Interviewer: The target is the archaeal DNA-directed RNA polymerase subunit Rpo5.

Its sequence: MPKPFKFDVLKHEFVPRHEIMSEEEVEELQEEYDISKEQLPRILNTDPGALSVRARPGDVLRITRKSDTAGQATAYRLCVEASDA

The starting minibinder: SSLRELILRFFEWAIEFYKEVREEYPGESNFEKLARNAAESLLDYFAEFIEDKAEEFGLSPSEAEEIIKRYSSALSNGFENGNYDAKKIIDSA

In silico complex, binder last:
Amino acid sequence: MPKPFKFDVLKHEFVPRHEIMSEEEVEELQEEYDISKEQLPRILNTDPGALSVRARPGDVLRITRKSDTAGQATAYRLCVEASDA
Amino acid sequence: SSLRELILRFFEWAIEFYKEVREEYPGESNFEKLARNAAESLLDYFAEFIEDKAEEFGLSPSEAEEIIKRYSSALSNGFENGNYDAKKIIDSA
């Protein structure tokens, strides 16, 4: 069910592309880099990018930034609960 | 200027997002930390936005860094003080 949060209608050009990776893609990532999900840098579920794709804690996001000078850069982050302090 | 107008649009968007996060994620025990995390994410996106636009607007790296610093500080102060008027925030930068 869509959330009552209005973030999707406010999505703008200001946020790099975020994609929720499939379970198979995550397994391939972990094998390719010989890492576990828990070793990835974090992104909070309240982050604009995470909200734009409705990521939930446990999701792995692929983040693609296009730069006029650097071309494209890809990063991977594990979505975690924002309330965890 | 054209850059100033883009910054205004960014700030208007960022303020709406920040306010919605505060309304939707009050959190019982860590509310102030959640709000601070949202603000930090917005400042990171602003820095990336300015860096992406630097060549288009003829900015050297040092000029882009200065714009990021000035306007990020103004936006952060706005969030901390409850000032949600994007134009006033930009005018103060």

Designer: Every structure here, and every verdict on binding, is computed rather than measured.

Interviewer: The first candidate is N37Q. Binder N37, in helix 2, rests against target L44. Is this predicted to be a gain-of-affinity substitution?

Designer: Yes, predicted affinity improves, so this becomes the parent. Q37 still meets target L44, while binder E20 loses a hydrogen bond to the target's K6 backbone. The extra methylene may fit the leucine better, but the contacts don't settle it.

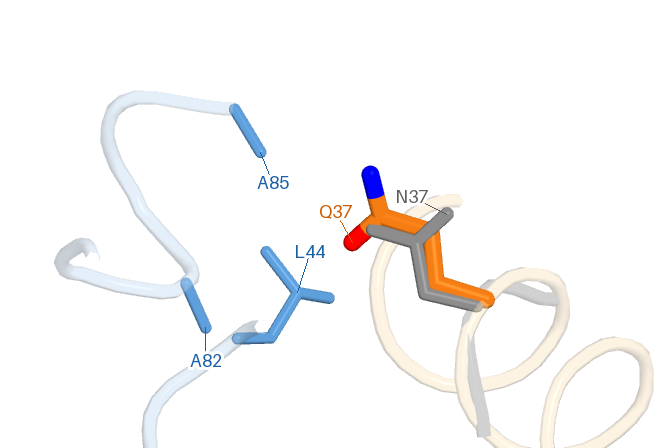
N37Q beside target L44, A82 and A85, with the old side chain gray, the new one orange and target residues blue. Only one of the repeated predictions is pictured each time, with dashes for its possible hydrogen bonds; the text follows the consensus of the predictions, so the two can differ.

Interviewer: Next come W13F, E48D and E56K. W13, in helix 1, touches target F7, F14, V15 and P48. In helix 2, E48 meets target R65 and E56 has no steady partner. True or false: the binder is no longer predicted to bind as well as the parent.

Designer: True, it is expected to bind less well. F13 trades target P48 for H12, and neither D48 nor K56 holds a contact. The smaller ring or the shorter acid could be responsible.

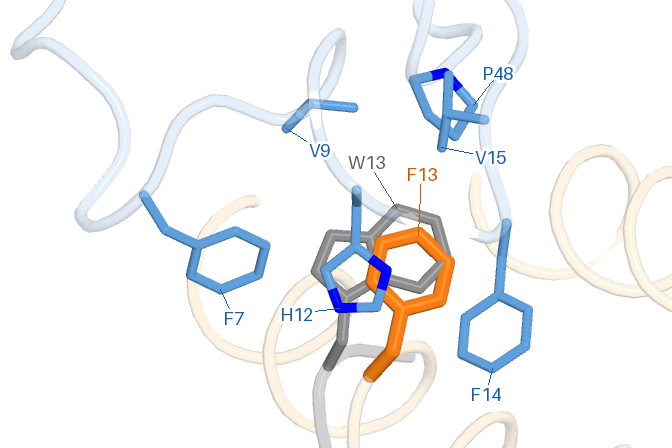
W13F among target F7, V9, H12, F14, V15 and P48.

Interviewer: In helix 2, K33 grazes target A85 and F49 lies against target F14. Is the K33R, F49M variant a stronger predicted binder than the parent?

Designer: No, it is modelled as weaker. R33 hydrogen-bonds to the target's A82 backbone and touches its S83, while M49 keeps target F14. The added contacts don't explain the loss.

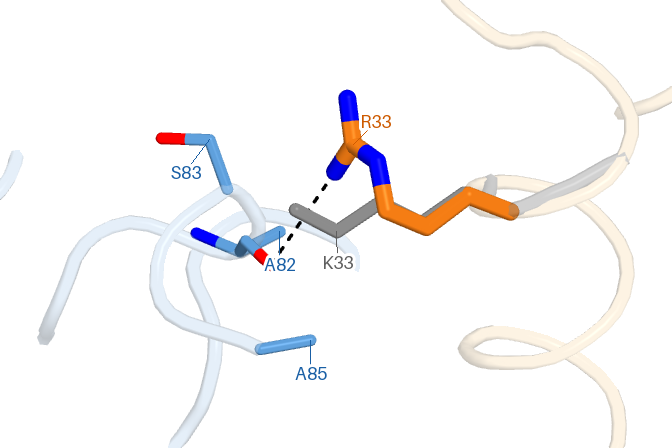
K33R near target A82, S83 and A85, with the old binder laid onto the new pose.

Interviewer: Take W13F alone, replacing the tryptophan that meets target F7, F14, V15 and P48. Is it likely to gain or lose affinity?

Designer: Likely to lose it. Again F13 picks up target H12 but gives up P48. This mutation is unfavorable by itself, probably because a single ring cannot span the nonpolar patch that the larger indole covers.

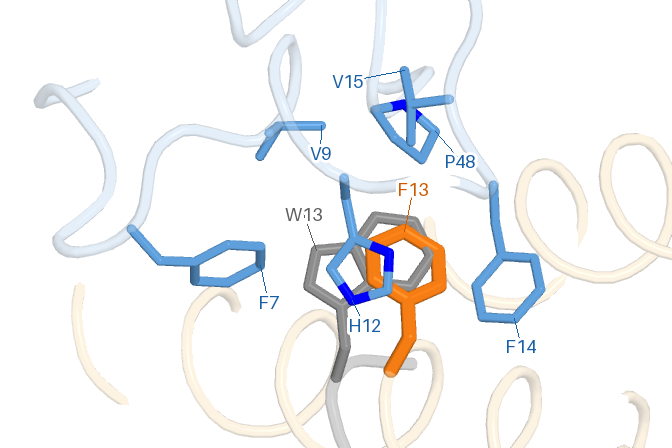
W13F with target F7, V9, H12, F14, V15 and P48.

Interviewer: F10, in helix 1, leans on target F14, and loop residue N30 just brushes target S83. Are F10T and N30Y together a predicted gain of affinity?

Designer: No, they sharply reduce predicted affinity. No reliable bound arrangement emerges, so I can't describe new contacts. Removing an aromatic partner of target F14 is a plausible cause, as is crowding the loop with tyrosine.

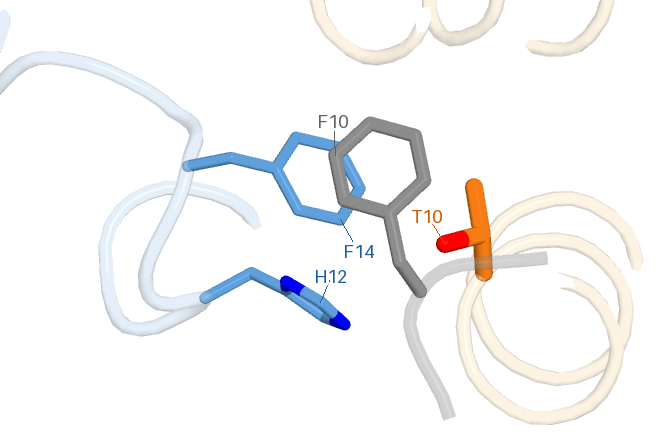
F10T beside target H12 and F14.

Interviewer: Now E20Y, V21I and F49N. In helix 1, E20 skims target F5, K6 and F7, and V21 has no stable contact. F49 sits on target F14. True or false: predicted binding falls below the parent's.

Designer: False; it is predicted to bind far better, and all three mutations enter the parent. Y20 lies against target P4 and F5, and I21 lightly touches target T46 and L51. N49 stays against target F14 and hydrogen-bonds to its backbone, while binder L6 also reaches that residue. A ring probably suits target F5 better than a carboxylate does, and an amide can bond where phenylalanine cannot, but this candidate doesn't separate their effects.

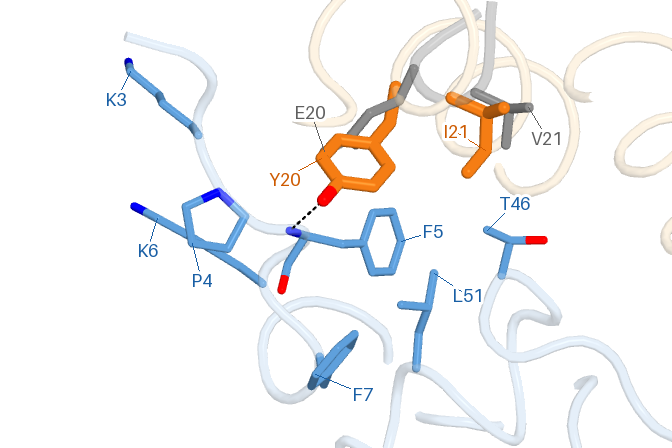
E20Y and V21I near target P4, F5, K6, F7, T46 and L51.

Interviewer: I21V reverses one of those, at the light contact with target T46 and L51. Is this variant expected to bind more strongly than the parent?

Designer: No, more weakly in the prediction. V21 brushes only target L51. Binder Y20 loses target P4, and hydrogen bonds disappear from binder K33 to the target's A85 backbone and from binder S41 to target D47. So isoleucine contributes, perhaps by steadying how the helices sit.

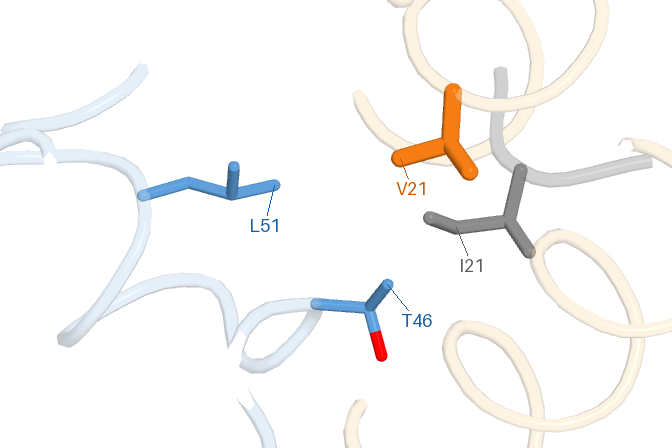
I21V beside target T46 and L51.

Interviewer: F17, in helix 1, nestles among target F5, P48 and L51. Assess whether F17L is likely to gain or lose affinity.

Designer: Likely to lose a great deal. L17 keeps only target P48, and other contacts go too, including binder Y45's hydrogen bond to the target's G49 backbone. Leucine is hydrophobic, but apparently too small to bridge this patch.

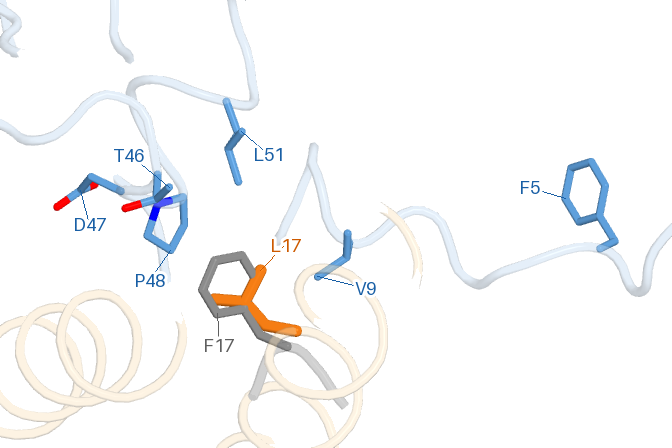
F17L among target F5, V9, T46, D47, P48 and L51.

Interviewer: Loop residue E28 has no regular partner, and E48 rests against target R65. Do E28S and E48D give a predicted gain of affinity?

Designer: Yes, computed affinity improves, and both are carried forward. S28 has no steady contact either, but D48 keeps target R65 and adds a salt bridge to it. The shorter acid may place its charge better here. It made no such bridge in the earlier candidate with W13F and E56K, though, and S28 could also matter.

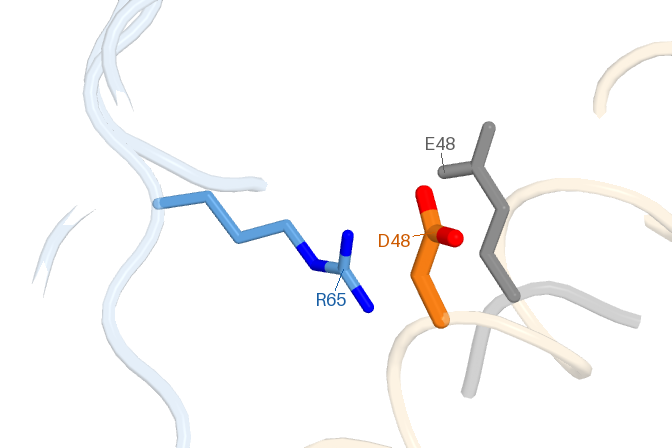
E48D beside target R65.

Interviewer: Consider Y20H, K33S and S41N. Y20 contacts target F5, K33 contacts target A85, and S41, in helix 2, hydrogen-bonds to target D47. True or false: this candidate is expected to bind less well than the parent.

Designer: True, predicted binding is much poorer. H20 retains target F5, N41 touches and still bonds to target D47, and S33 only grazes target A85. A smaller, more polar ring and a shortened side chain at 33 may bury less surface, but these modest changes don't fully explain the drop.

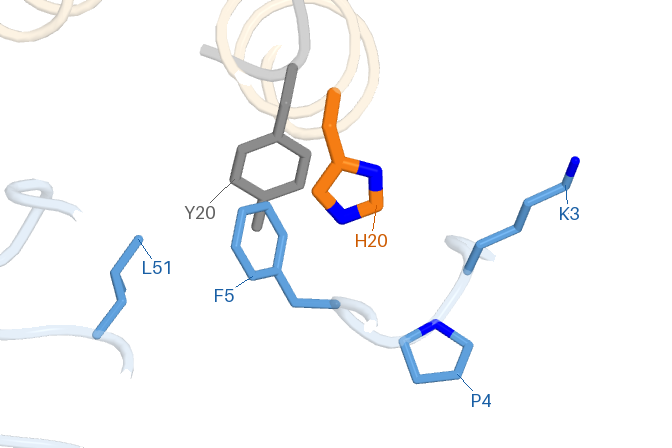
Y20H near target K3, P4, F5 and L51.

Interviewer: N30 now touches target D84 and bonds to the target's A85 backbone. D48 pairs with target R65, and E56 sits near the like-charged target D68. Is the N30M, D48Y, E56A variant a stronger predicted binder?

Designer: No, it is computed to be weaker. M30 moves to target S83, Y48 lies against target P16 and R65, and A56 has no stable contact. Target R65 loses its salt bridges to both binder positions 48 and 52. The lost polar bonds probably outweigh any relief from repulsion.

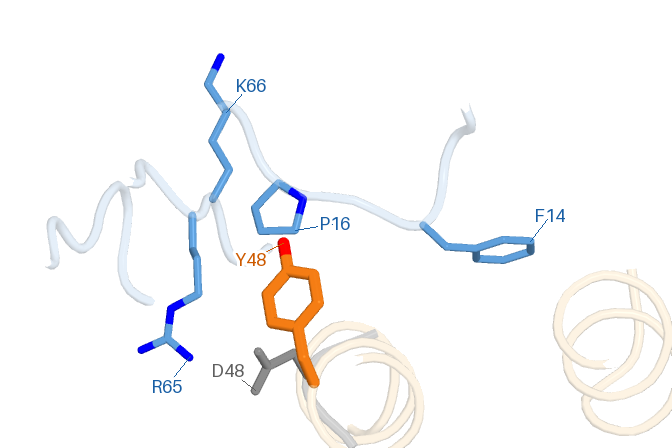
D48Y among target F14, P16, R65 and K66.

Interviewer: I21 skims target T46 and L51, N49 bonds to the target's F14 backbone, and E55, in helix 2, touches target T69. Is affinity likely to rise or fall with I21V, N49F and E55V?

Designer: Likely to fall steeply. V21 grazes only target T46, F49 meets target F14 without the hydrogen bond, and V55 has no lasting contact. I21V is already unfavorable alone, and losing the backbone bond may add to the cost.

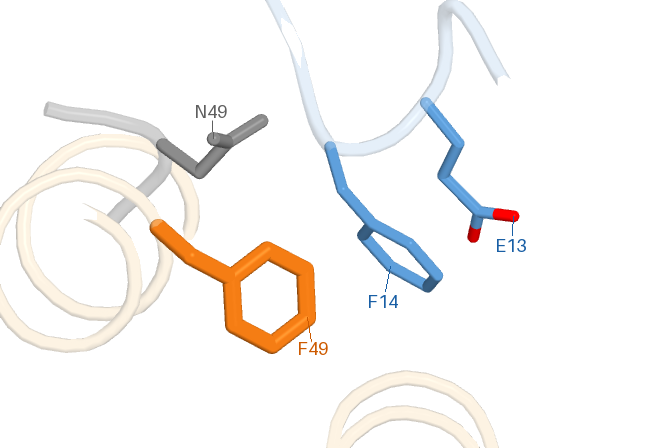
N49F beside target E13 and F14.

Interviewer: In this parent, W13 hydrogen-bonds to the target's V9 backbone and touches its V9, H12, F14, V15 and P48. A39, in helix 2, has no steady partner. Is W13F with A39R a predicted gain?

Designer: No, it greatly reduces modelled affinity. F13 keeps only target H12, F14 and V15, and R39 finds no partner. Phenylalanine lacks both the indole's reach and its hydrogen-bond donor, which probably matters, although R39 may share the blame.

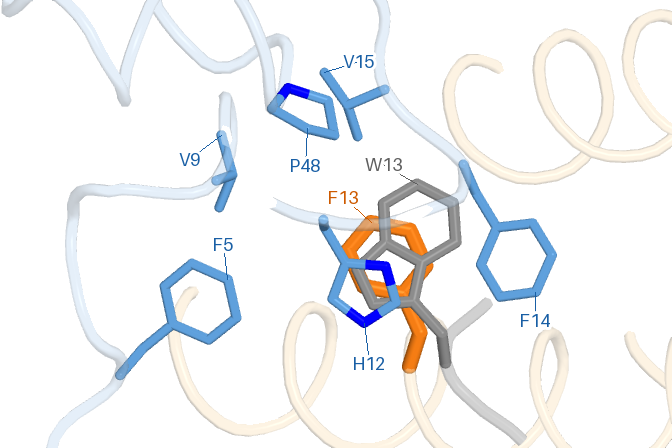
W13F among target F5, V9, H12, F14, V15 and P48.

Interviewer: Loop residue S29 makes no consistent contact, and Q37 rests on target L44. True or false: with S29L and Q37F, predicted binding falls short of the parent's.

Designer: True, the prediction is far worse. L29 reaches target P48, F37 meets target V15, P48 and G49, and the binder shifts position. Its R9 and W13 lose target F14, and its Y25 loses target T46. The new hydrophobic groups may draw it into a poorer fit.

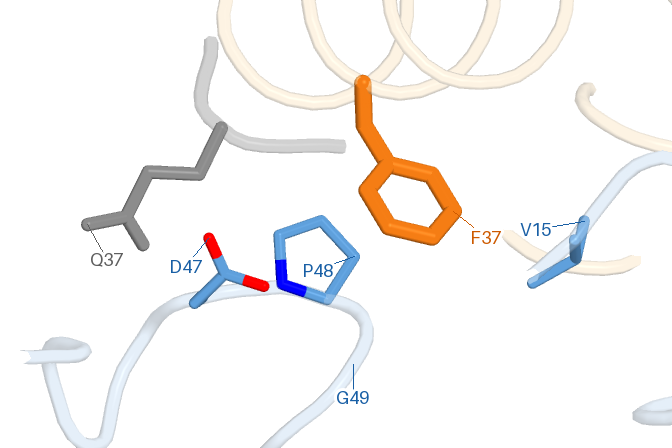
Q37F near target V15, D47, P48 and G49, with the old binder laid onto the new pose.

Interviewer: E24, in helix 1, forms a salt bridge with target K3. N49 bonds to the target's F14 backbone, and E56 lies near target D68. Is the E24Y, N49F, E56K variant predicted to bind more strongly?

Designer: No, the modelled binding is weaker. Y24 touches target P2 and K3 without the salt bridge, F49 loses the backbone bond, and K56 forms no steady pair with target D68. Binder D52 also loses its bridge to target R65. Exchanging polar bonds for packing seems a poor trade here.

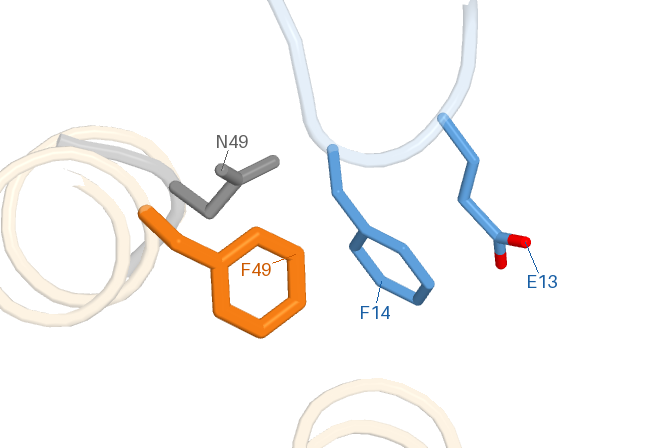
N49F with target E13 and F14.

Interviewer: W13 spans the target patch that includes V9 and P48, S29 has no steady partner, and E51, in helix 2, brushes target R65. Assess the likely affinity with W13A, S29R and E51P.

Designer: A large loss is likely. A13 touches only target V9, neither R29 nor P51 holds a contact, and binder R9 loses its salt bridge to target E13. Removing the indole probably leaves a gap, and proline may also distort the helix.

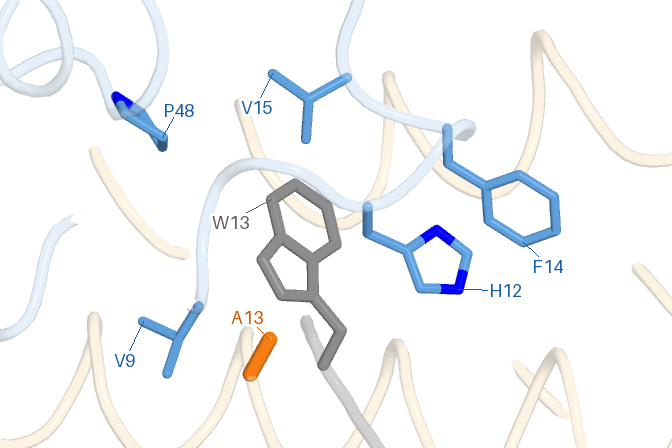
W13A among target V9, H12, F14, V15 and P48.

Interviewer: K69, in helix 3, has no stable contact with the target. Is K69R a predicted gain-of-affinity substitution?

Designer: No, predicted affinity is about unchanged, and the parent stays. R69 makes no steady contact either, and a swap that keeps the charge away from the interface would be expected to do little.

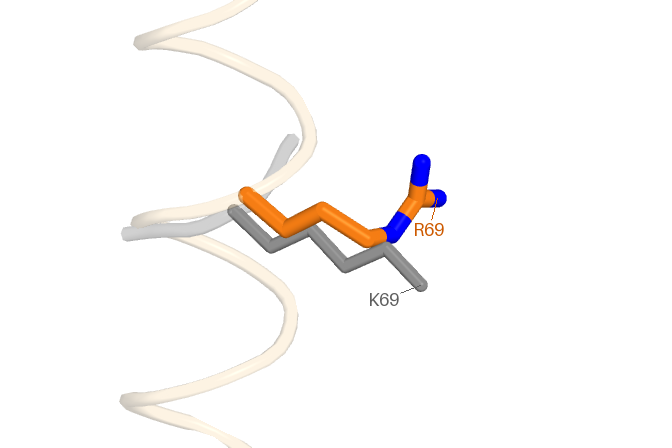
K69R, with no target residue close enough to be drawn.

Interviewer: Which design comes out best overall?

Designer: The current parent, carrying E20Y, V21I, E28S, N37Q, E48D and F49N. It is predicted to bind far better than the starting design, and its interface is modelled with confidence.

Its sequence: SSLRELILRFFEWAIEFYKYIREEYPGSSNFEKLARQAAESLLDYFADNIEDKAEEFGLSPSEAEEIIKRYSSALSNGFENGNYDAKKIIDSA

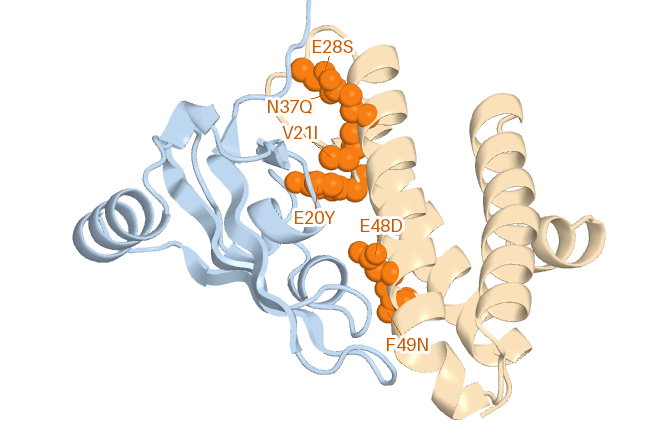
The final complex, with the target pale blue, the binder pale orange and side chains that differ from the start as orange spheres.

Interviewer: What does this target want from a binder?

Designer: The predictions favor large hydrophobic side chains along binder helix 1: W13 across target V9, H12, F14, V15 and P48, F17 against target L10, P48 and L51, and I21 near target T46 and L51. Single mutations support each of these, as well as Q37 beside target L44.

Combined mutations point, less certainly, to Y20 on target F5, an amide at binder 49 for the target's F14 backbone, and acids at binder 48 and 52 for target R65 and at binder 24 for target K3. Binder Y45 bonds to target D47 and G49, and binder R9 pairs with target E13, though neither is tested by mutation.

The predictions argue against shrinking binder positions 13, 17 or 21. They also disfavor the combinations that replace polar bonds with packing alone or put bulky hydrophobic groups at binder 29 and 37, where new contacts come at the expense of existing ones.